# Shaping a minibinder against a bacterial dehydratase

Our target is 3-hydroxylacyl-ACP dehydratase from Bacteroides, an enzyme of fatty acid synthesis. The site combines an exposed strand edge, a neighbouring helix with a hydrophobic face, and the loops around them.

Here is the target: MLLDNFYTILSSELSDSTAWIIQIELNPGHPVYQGHFPGHPVVPGVCLLQLIKECVEDIRQQKLQVAQVSSCKFLSAINPIVTPYISVALTFKETGEGILQLQAEGTVKEGIVKENIVKENSVKEYTIEENSVEENTVKNECFIKLKAALTPTV

And here is our starting minibinder, 70 residues long: MPEWAKNLLDFLSGIPGAEIKDVDYYDPDLSKEENIKVFLEEIKKAGLEPYVDGYKKLAKLFFEMIKMNQ

The binder lays a strand alongside target Ser70 to Phe74, points the end of its first helix at target Gly45 and Val46, and runs its third helix from target Phe37 across to Val66. All structures and binding effects here are computed, not measured. A script picks the substitutions, and each variant is compared with its parent, the best design so far.

## 1. Leu12Phe, Leu58Ala, Ile66Gln

Binder Leu12, in the first helix, makes backbone hydrogen bonds with target Gly45 and Val46. Binder Leu58, in the third, rests on target His36, Pro44 and Val46, while loop residue Ile66 grazes target Gln65 and Val66.

The sequence containing these substitutions is predicted to bind far more loosely. No reliable pose emerges, though alanine plausibly leaves a gap where Leu58 sat.

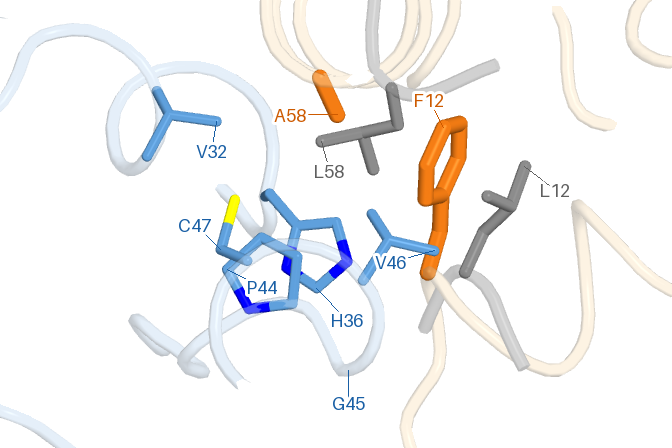
Leu12Phe and Leu58Ala near target His36, Pro44 and Val46, with old side chains gray, new ones orange and target residues blue. Dashes in these pictures mark polar contacts in a single prediction; some don't hold up in repeat predictions, and the text doesn't count them.

## 2. Gly14Gln, Ala18Leu, Leu58Tyr

In the binder, loop residue Gly14 brushes target Gly45 and Phe74, strand residue Ala18 pairs with the backbone of target Phe74, and Leu58 covers target Pro44.

These substitutions are likely very detrimental to binding. The binder cannot be placed with confidence; all three side chains grow, so crowding is a reasonable guess.

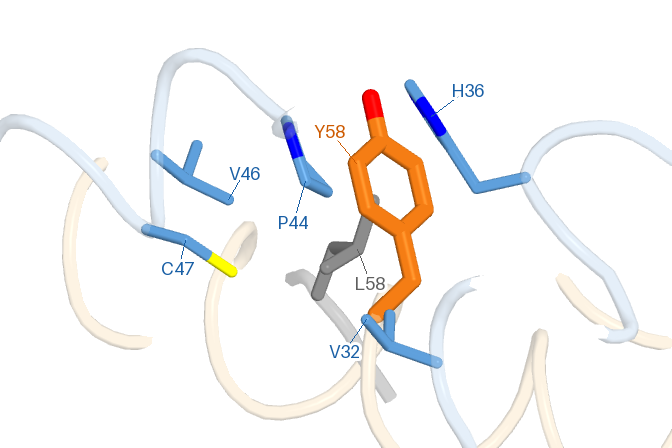
Leu58Tyr beside target His36, Pro44 and Val46.

## 3. Asp10Glu, Phe11Tyr, Lys21Asn

In the first helix, Asp10 skims target Phe74, and Phe11 sits against target Leu49, Val69, Cys72 and Phe74. On the binder's strand, Lys21 touches target Ser71.

We make the substitutions, and the predicted outcome is essentially no change, so the parent stays. Tyr11 keeps the packing and adds a backbone bond to target Val46, while Asn21 hydrogen-bonds to target Ser71. The patch apparently accepts either ring.

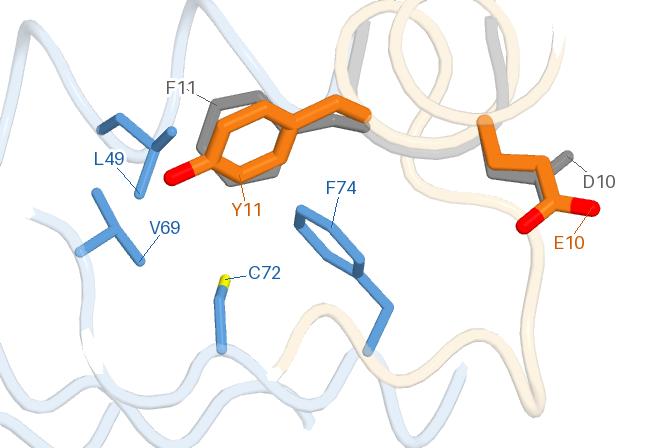
Phe11Tyr and Asp10Glu with target Leu49, Val69, Cys72 and Phe74.

## 4. Phe11Met, Leu12Ala, Met65Pro

Binder Phe11 and Leu12 cover target Leu49 and Val46, respectively. Met65, ending the binder's third helix, lies against target Leu49, Gln50, Lys53 and Val66, and bonds to that valine's backbone.

This sequence is expected to bind much more loosely, and it has no dependable pose. Proline may distort the helix end, and alanine offers less surface to bury.

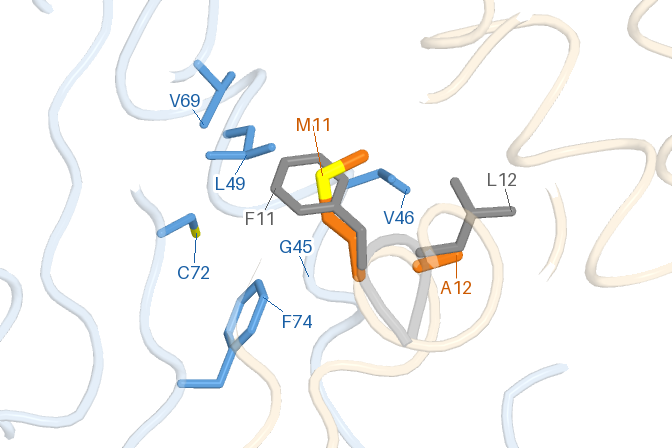
Phe11Met and Leu12Ala near target Val46, Leu49 and Phe74.

## 5. Leu12Lys, Tyr51Arg, Met65Pro

Here Leu12 meets target Val46, the third helix's Tyr51 leans on target Phe37, and Met65 covers target Leu49.

Relative to the parent, this set is likely highly damaging to binding. We get no trustworthy structure, but charges on hydrophobic surfaces and a proline in a helix are both plausible causes.

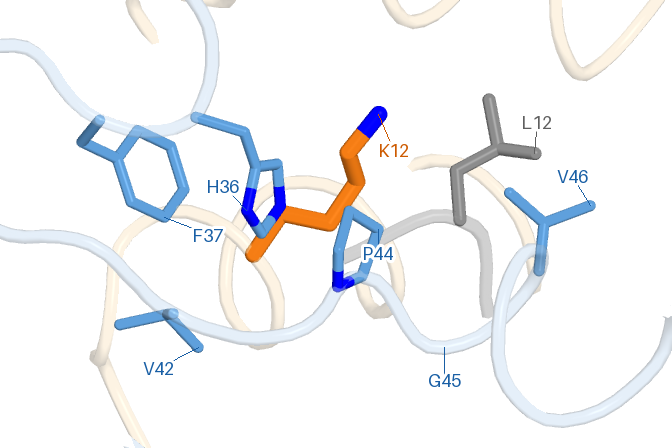
Leu12Lys, laid onto the parent's pose, near target His36, Phe37 and Val46.

## 6. Ser13Arg, Ala18Ser, Ile66Ser

Binder Ser13 and Ala18 make backbone bonds to target Gly45 and Phe74, respectively, while Ile66 hardly reaches the target.

With these changes, the computed outcome is a steep decline, and the pose is uncertain. Arginine may be too bulky where the first helix meets the target, although we cannot separate the three.

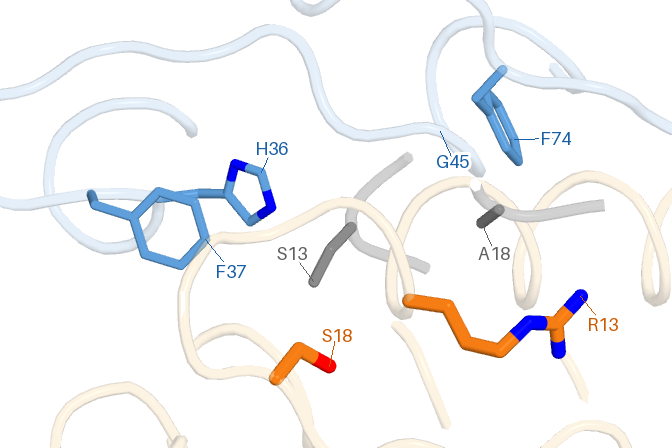
Ser13Arg and Ala18Ser, laid onto the parent's pose, near target Gly45 and Phe74.

## 7. Gly14Tyr, Tyr51Trp, Lys67Leu

Gly14 lies lightly against target Gly45 and Phe74, and Tyr51 contacts target Phe37. In the binder's tail, Lys67 touches target Gln65 and bonds to the backbone of target Val66.

The variant is predicted to bind far more weakly. Tyr14 gains broad contact, including target Leu48, Ser76 and Ala77, but Trp51 leaves target Phe37, and binder Leu12 and Ser13 lose their backbone bonds. The added bulk may lever the first helix from its seat.

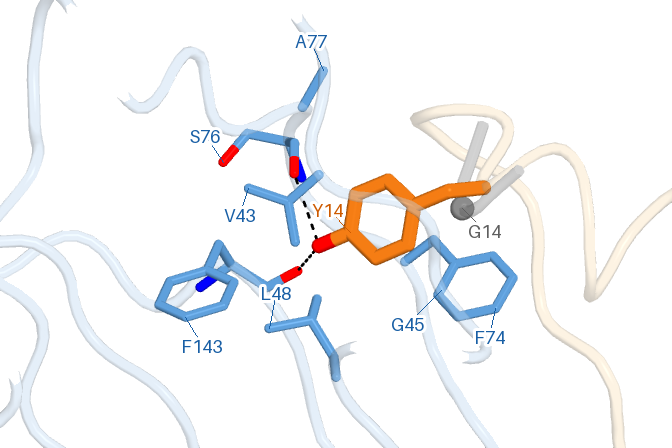
Gly14Tyr among target Leu48, Phe74, Ser76 and Phe143.

## 8. Asp10Glu, Gly54Phe

Asp10 only grazes target Phe74, and Gly54, in the third helix, has no consistent partner.

The pair is likely detrimental to binding. Phe54 reaches target Val32, Gly35 and His36, but binder Tyr51 loses target Phe37. One contact seems to be traded for another, which does not fully explain the decline.

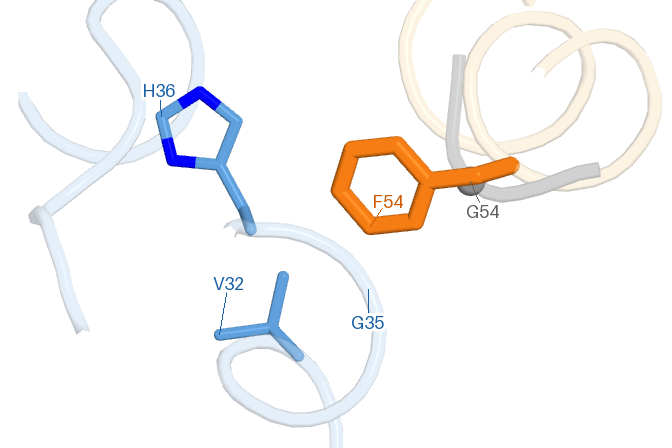
Gly54Phe with target Val32, Gly35 and His36.

## 9. Ile15Val, Leu58Ile, Phe62Met

Loop residue Ile15 brushes target Phe74. Binder Leu58 and Phe62 both press on target Val46 from the third helix.

We change all three, and modelled binding falls sharply. Met62 keeps its contact, but Ile58 scarcely reaches its patch, and Leu12 trades its backbone bonds to target Gly45 and Val46 for a bond to target His36. Side-chain shape seems to matter here, beyond hydrophobicity.

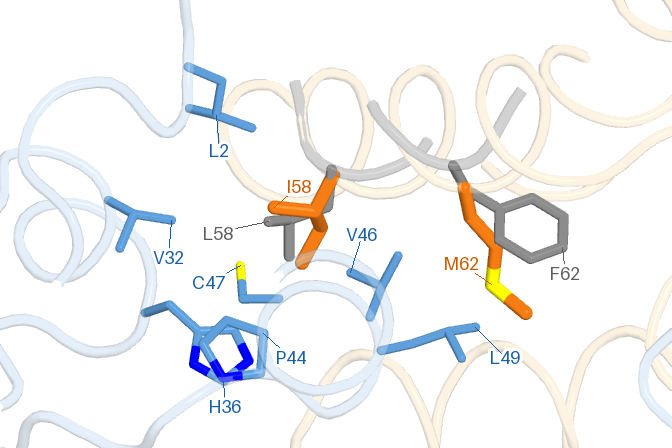
Leu58Ile and Phe62Met around target Pro44, Val46 and Leu49.

## 10. Ala18Ser, Ile20His, Gly54Phe

On the binder's strand, Ala18 and Ile20 pair with the backbones of target Phe74 and Cys72. Gly54 has no regular contact.

The sequence containing these substitutions is predicted to bind more tightly, and it becomes the parent. The pairing holds, His20 adds packing against target Cys72 and Phe74, and Phe54 covers target Val32, Gly35 and His36. Since Gly54Phe fared worse alongside Asp10Glu, the strand changes probably contribute, though neither is isolated.

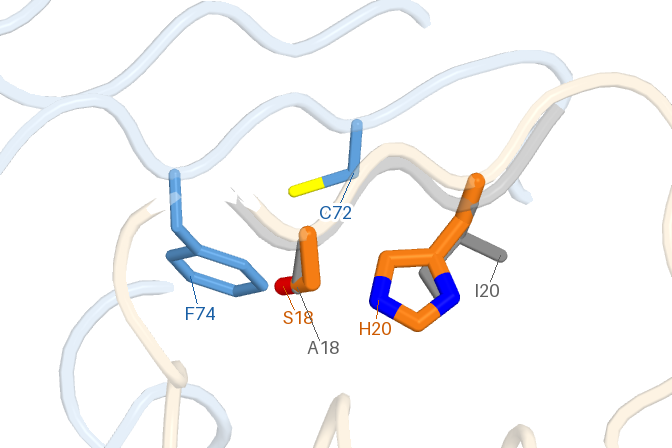
Ile20His and Ala18Ser beside target Cys72 and Phe74.

## 11. Ile15Leu, Ser18Gln, Met65Tyr

Ile15 skims target Phe74, Ser18 bonds to that residue's backbone, and Met65 lies on target Leu49, Gln50 and Lys53.

Against the new parent, these are likely very detrimental to binding. Leu15 shifts to target Phe37 and Val42, Gln18 loses its strand bond, and Tyr65 hydrogen-bonds to target Gln50 but leaves target Leu49. The new contacts apparently cannot repay the lost ones.

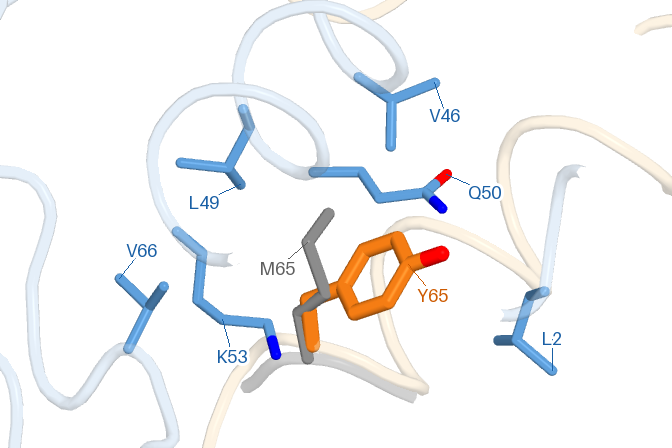
Met65Tyr with target Leu49, Gln50 and Lys53.

## 12. Glu19Leu, His20Met, Leu61Glu

Glu19 lies along target Lys73, His20 against target Cys72 and Phe74, and the third helix's Leu61 against target Leu3, Val46 and Gln50.

The predicted outcome of these changes is a large decline. Met20 keeps only its backbone bond, and binder Ser13 and Ser18 lose theirs. Glu61 stays against target Val46, where burying a charge is probably costly.

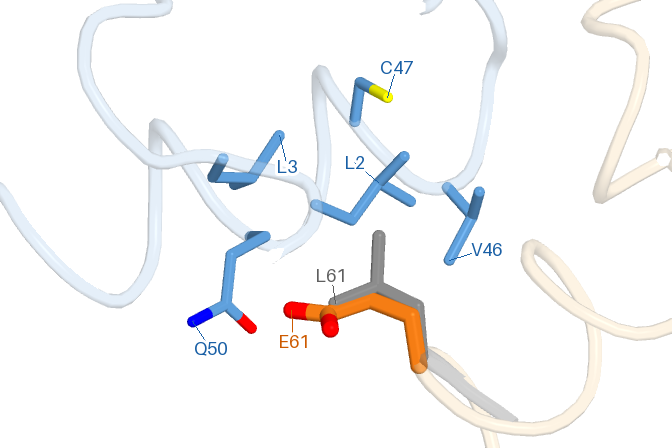
Leu61Glu near target Leu2, Leu3, Val46 and Gln50.

## 13. His20Trp, Met65Phe

Both binder residues combine packing with a backbone bond: His20 bonds to target Cys72, and Met65 to target Val66.

This sequence is computed to bind much more loosely. Both new rings contact target Val69, while binder Tyr25 loses it, Asp22 loses its bond to target Ser70, and Phe65 lacks the backbone bond. The rings may crowd this end of the strand.

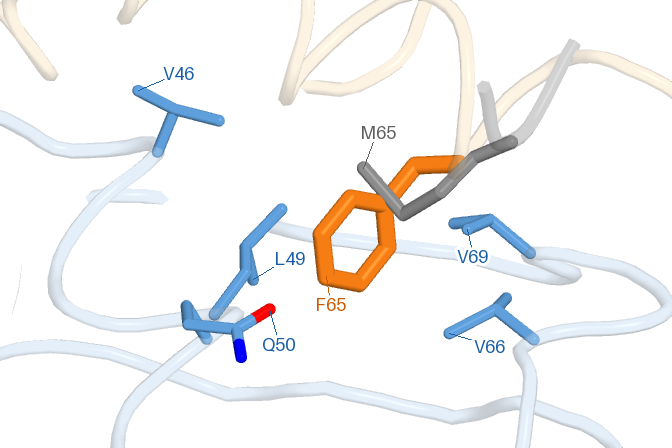
Met65Phe near target Leu49, Val66 and Val69, with the parent laid onto the new pose.

## 14. Phe11Trp, His20Tyr, Met65Gln

Binder Phe11 and His20 share target Cys72 and Phe74, while Phe11 and Met65 share target Leu49.

The combination is likely severely detrimental to binding, and no convincing pose appears. Larger rings may compete for space, and glutamine is a polar substitute for methionine.

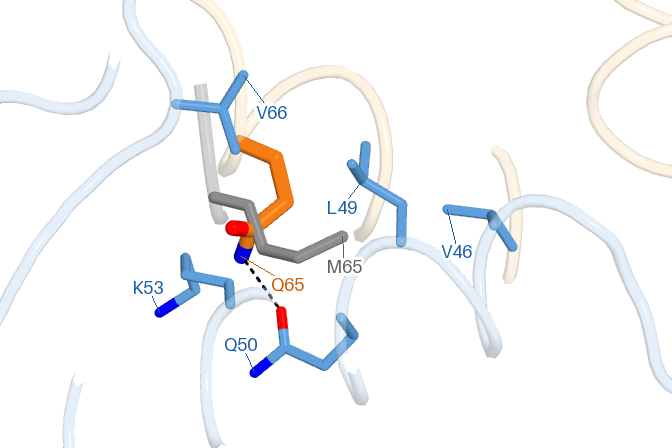
Met65Gln with target Leu49, Gln50, Lys53 and Val66.

## 15. Asp10Glu, Phe11Ile

Asp10 sits at the fringe of target Phe74, and Phe11 covers target Leu49, Cys72 and Phe74.

We make both changes, and the predicted outcome is an improvement, so both are carried forward. Ile11 keeps that packing and adds a backbone bond to target Val46. Binder Glu19 gains a salt bridge to target Lys73, and Ile66 a bond to target Gln65, although His20 loses its packing. The smaller isoleucine may let the helix settle, but we cannot exclude a contribution from Glu10.

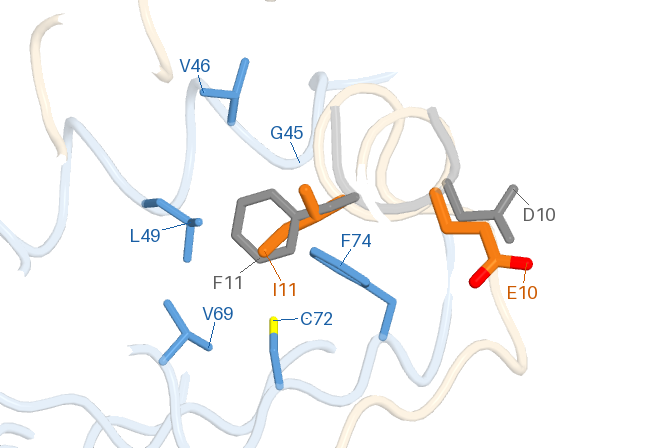
Phe11Ile and Asp10Glu near target Val46, Leu49, Cys72 and Phe74.

## 16. Glu19Gln, Met65Arg, Ile66Lys

Glu19 now pairs with target Lys73, Met65 nestles among target Leu49, Lys53 and Val66, and Ile66 bonds through its backbone to target Gln65.

The variant is expected to bind far more loosely. The binder adopts a different pose, with all three positions largely disengaged. Removing the salt bridge and bringing positive charge near target Lys53 could both contribute.

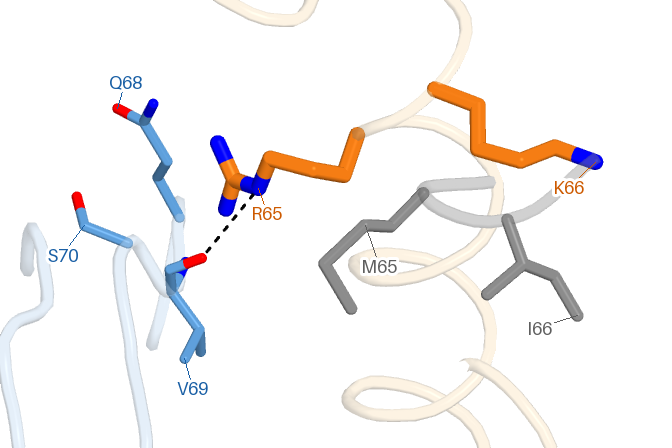
Met65Arg and Ile66Lys near target Gln68, Val69 and Ser70, with the parent laid onto the new pose.

## 17. Met65Phe, Lys67Asp

Met65 rests around target Leu49, and Lys67 against target Gln65 and Thr151. Both bond to the backbone of target Val66.

These substitutions are likely unfavourable for binding. The backbone bonds survive and Phe65 adds target Val46, but Asp67 no longer reaches target Thr151. Either the shorter aspartate or the rigid ring could be responsible.

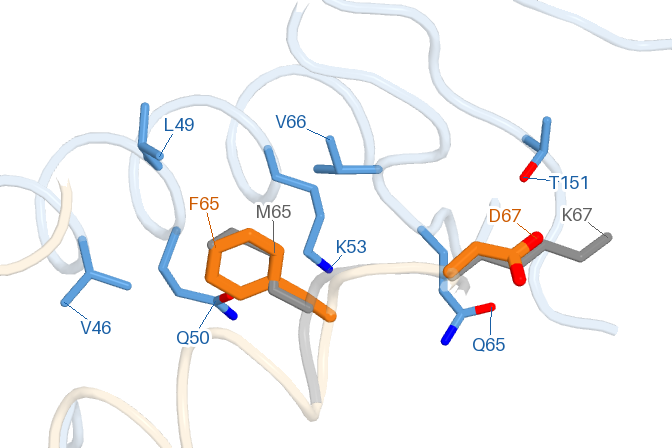
Met65Phe and Lys67Asp with target Leu49, Gln65, Val66 and Thr151.

## 18. Leu12Phe, Met65Trp

Leu12 holds the first helix against target Gly45 and Val46, and Met65 spans target Leu49 and Val66.

With both replaced, the modelled outcome is a decline. Trp65 adds target Val69 and a bond to the backbone of target Leu49, while Phe12 bonds to target His36 instead of Val46. Binder Ser13 and Gly17 lose backbone bonds, suggesting that the extra bulk shifts the binder.

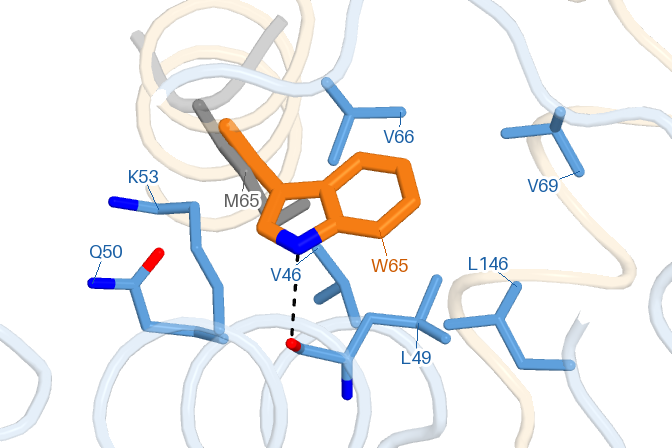
Met65Trp among target Leu49, Lys53, Val66 and Val69.

## 19. Leu12Met, Phe54Met

Leu12 touches target Val46, and Phe54 lies over target Val32, Gly35 and His36.

This sequence is predicted to bind about as tightly as the parent, which we keep. Met12 loses its packing but retains its backbone bonds, and Met54 still covers target Gly35 and His36. Flexible side chains seem acceptable here while the backbone stays seated.

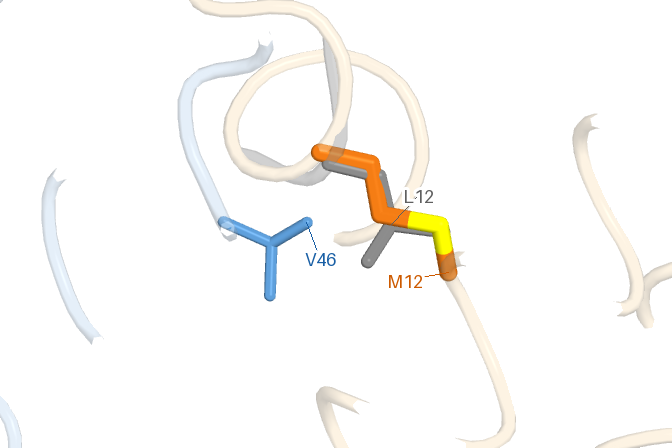
Leu12Met beside target Val46.

## The final design and what the target wants

The best design is variant 15, carrying Asp10Glu, Phe11Ile, Ala18Ser, Ile20His and Gly54Phe. It is predicted to bind far better than the start, with a confidently modelled interface.

Here is its sequence: MPEWAKNLLEILSGIPGSEHKDVDYYDPDLSKEENIKVFLEEIKKAGLEPYVDFYKKLAKLFFEMIKMNQ

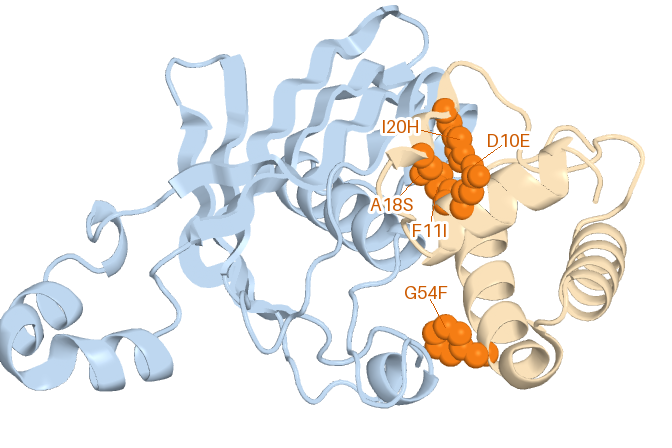
The final complex, with the target pale blue, the binder pale orange and side chains that differ from the start as orange spheres.

So what do the predictions favour? First, they favour intact backbone hydrogen bonds: binder positions 11 to 13 with target Gly45 and Val46, binder 17, 18, 20 and 22 with the target's strand edge, and binder 65 and 67 with target Val66.

Second, they favour hydrophobic side chains that fit. On the binder, that means isoleucine at 11, leucine or methionine at 12, leucine at 58 and 61, phenylalanine at 62, and phenylalanine or methionine at 54. Every variant replacing Leu58 or Met65 fares worse, although each carries other substitutions too.

Third, they favour a binder strand with a small residue at 18, glutamate at 19 facing target Lys73, and histidine at 20, along with lysine at 67 in the tail.

Finally, they argue against charge at binder 12, 61 or 65, proline at 65, and extra bulk at 13, 14, 18 or 20. Large rings often find new contacts on this target, but when backbone bonds are lost in exchange, predicted binding falls.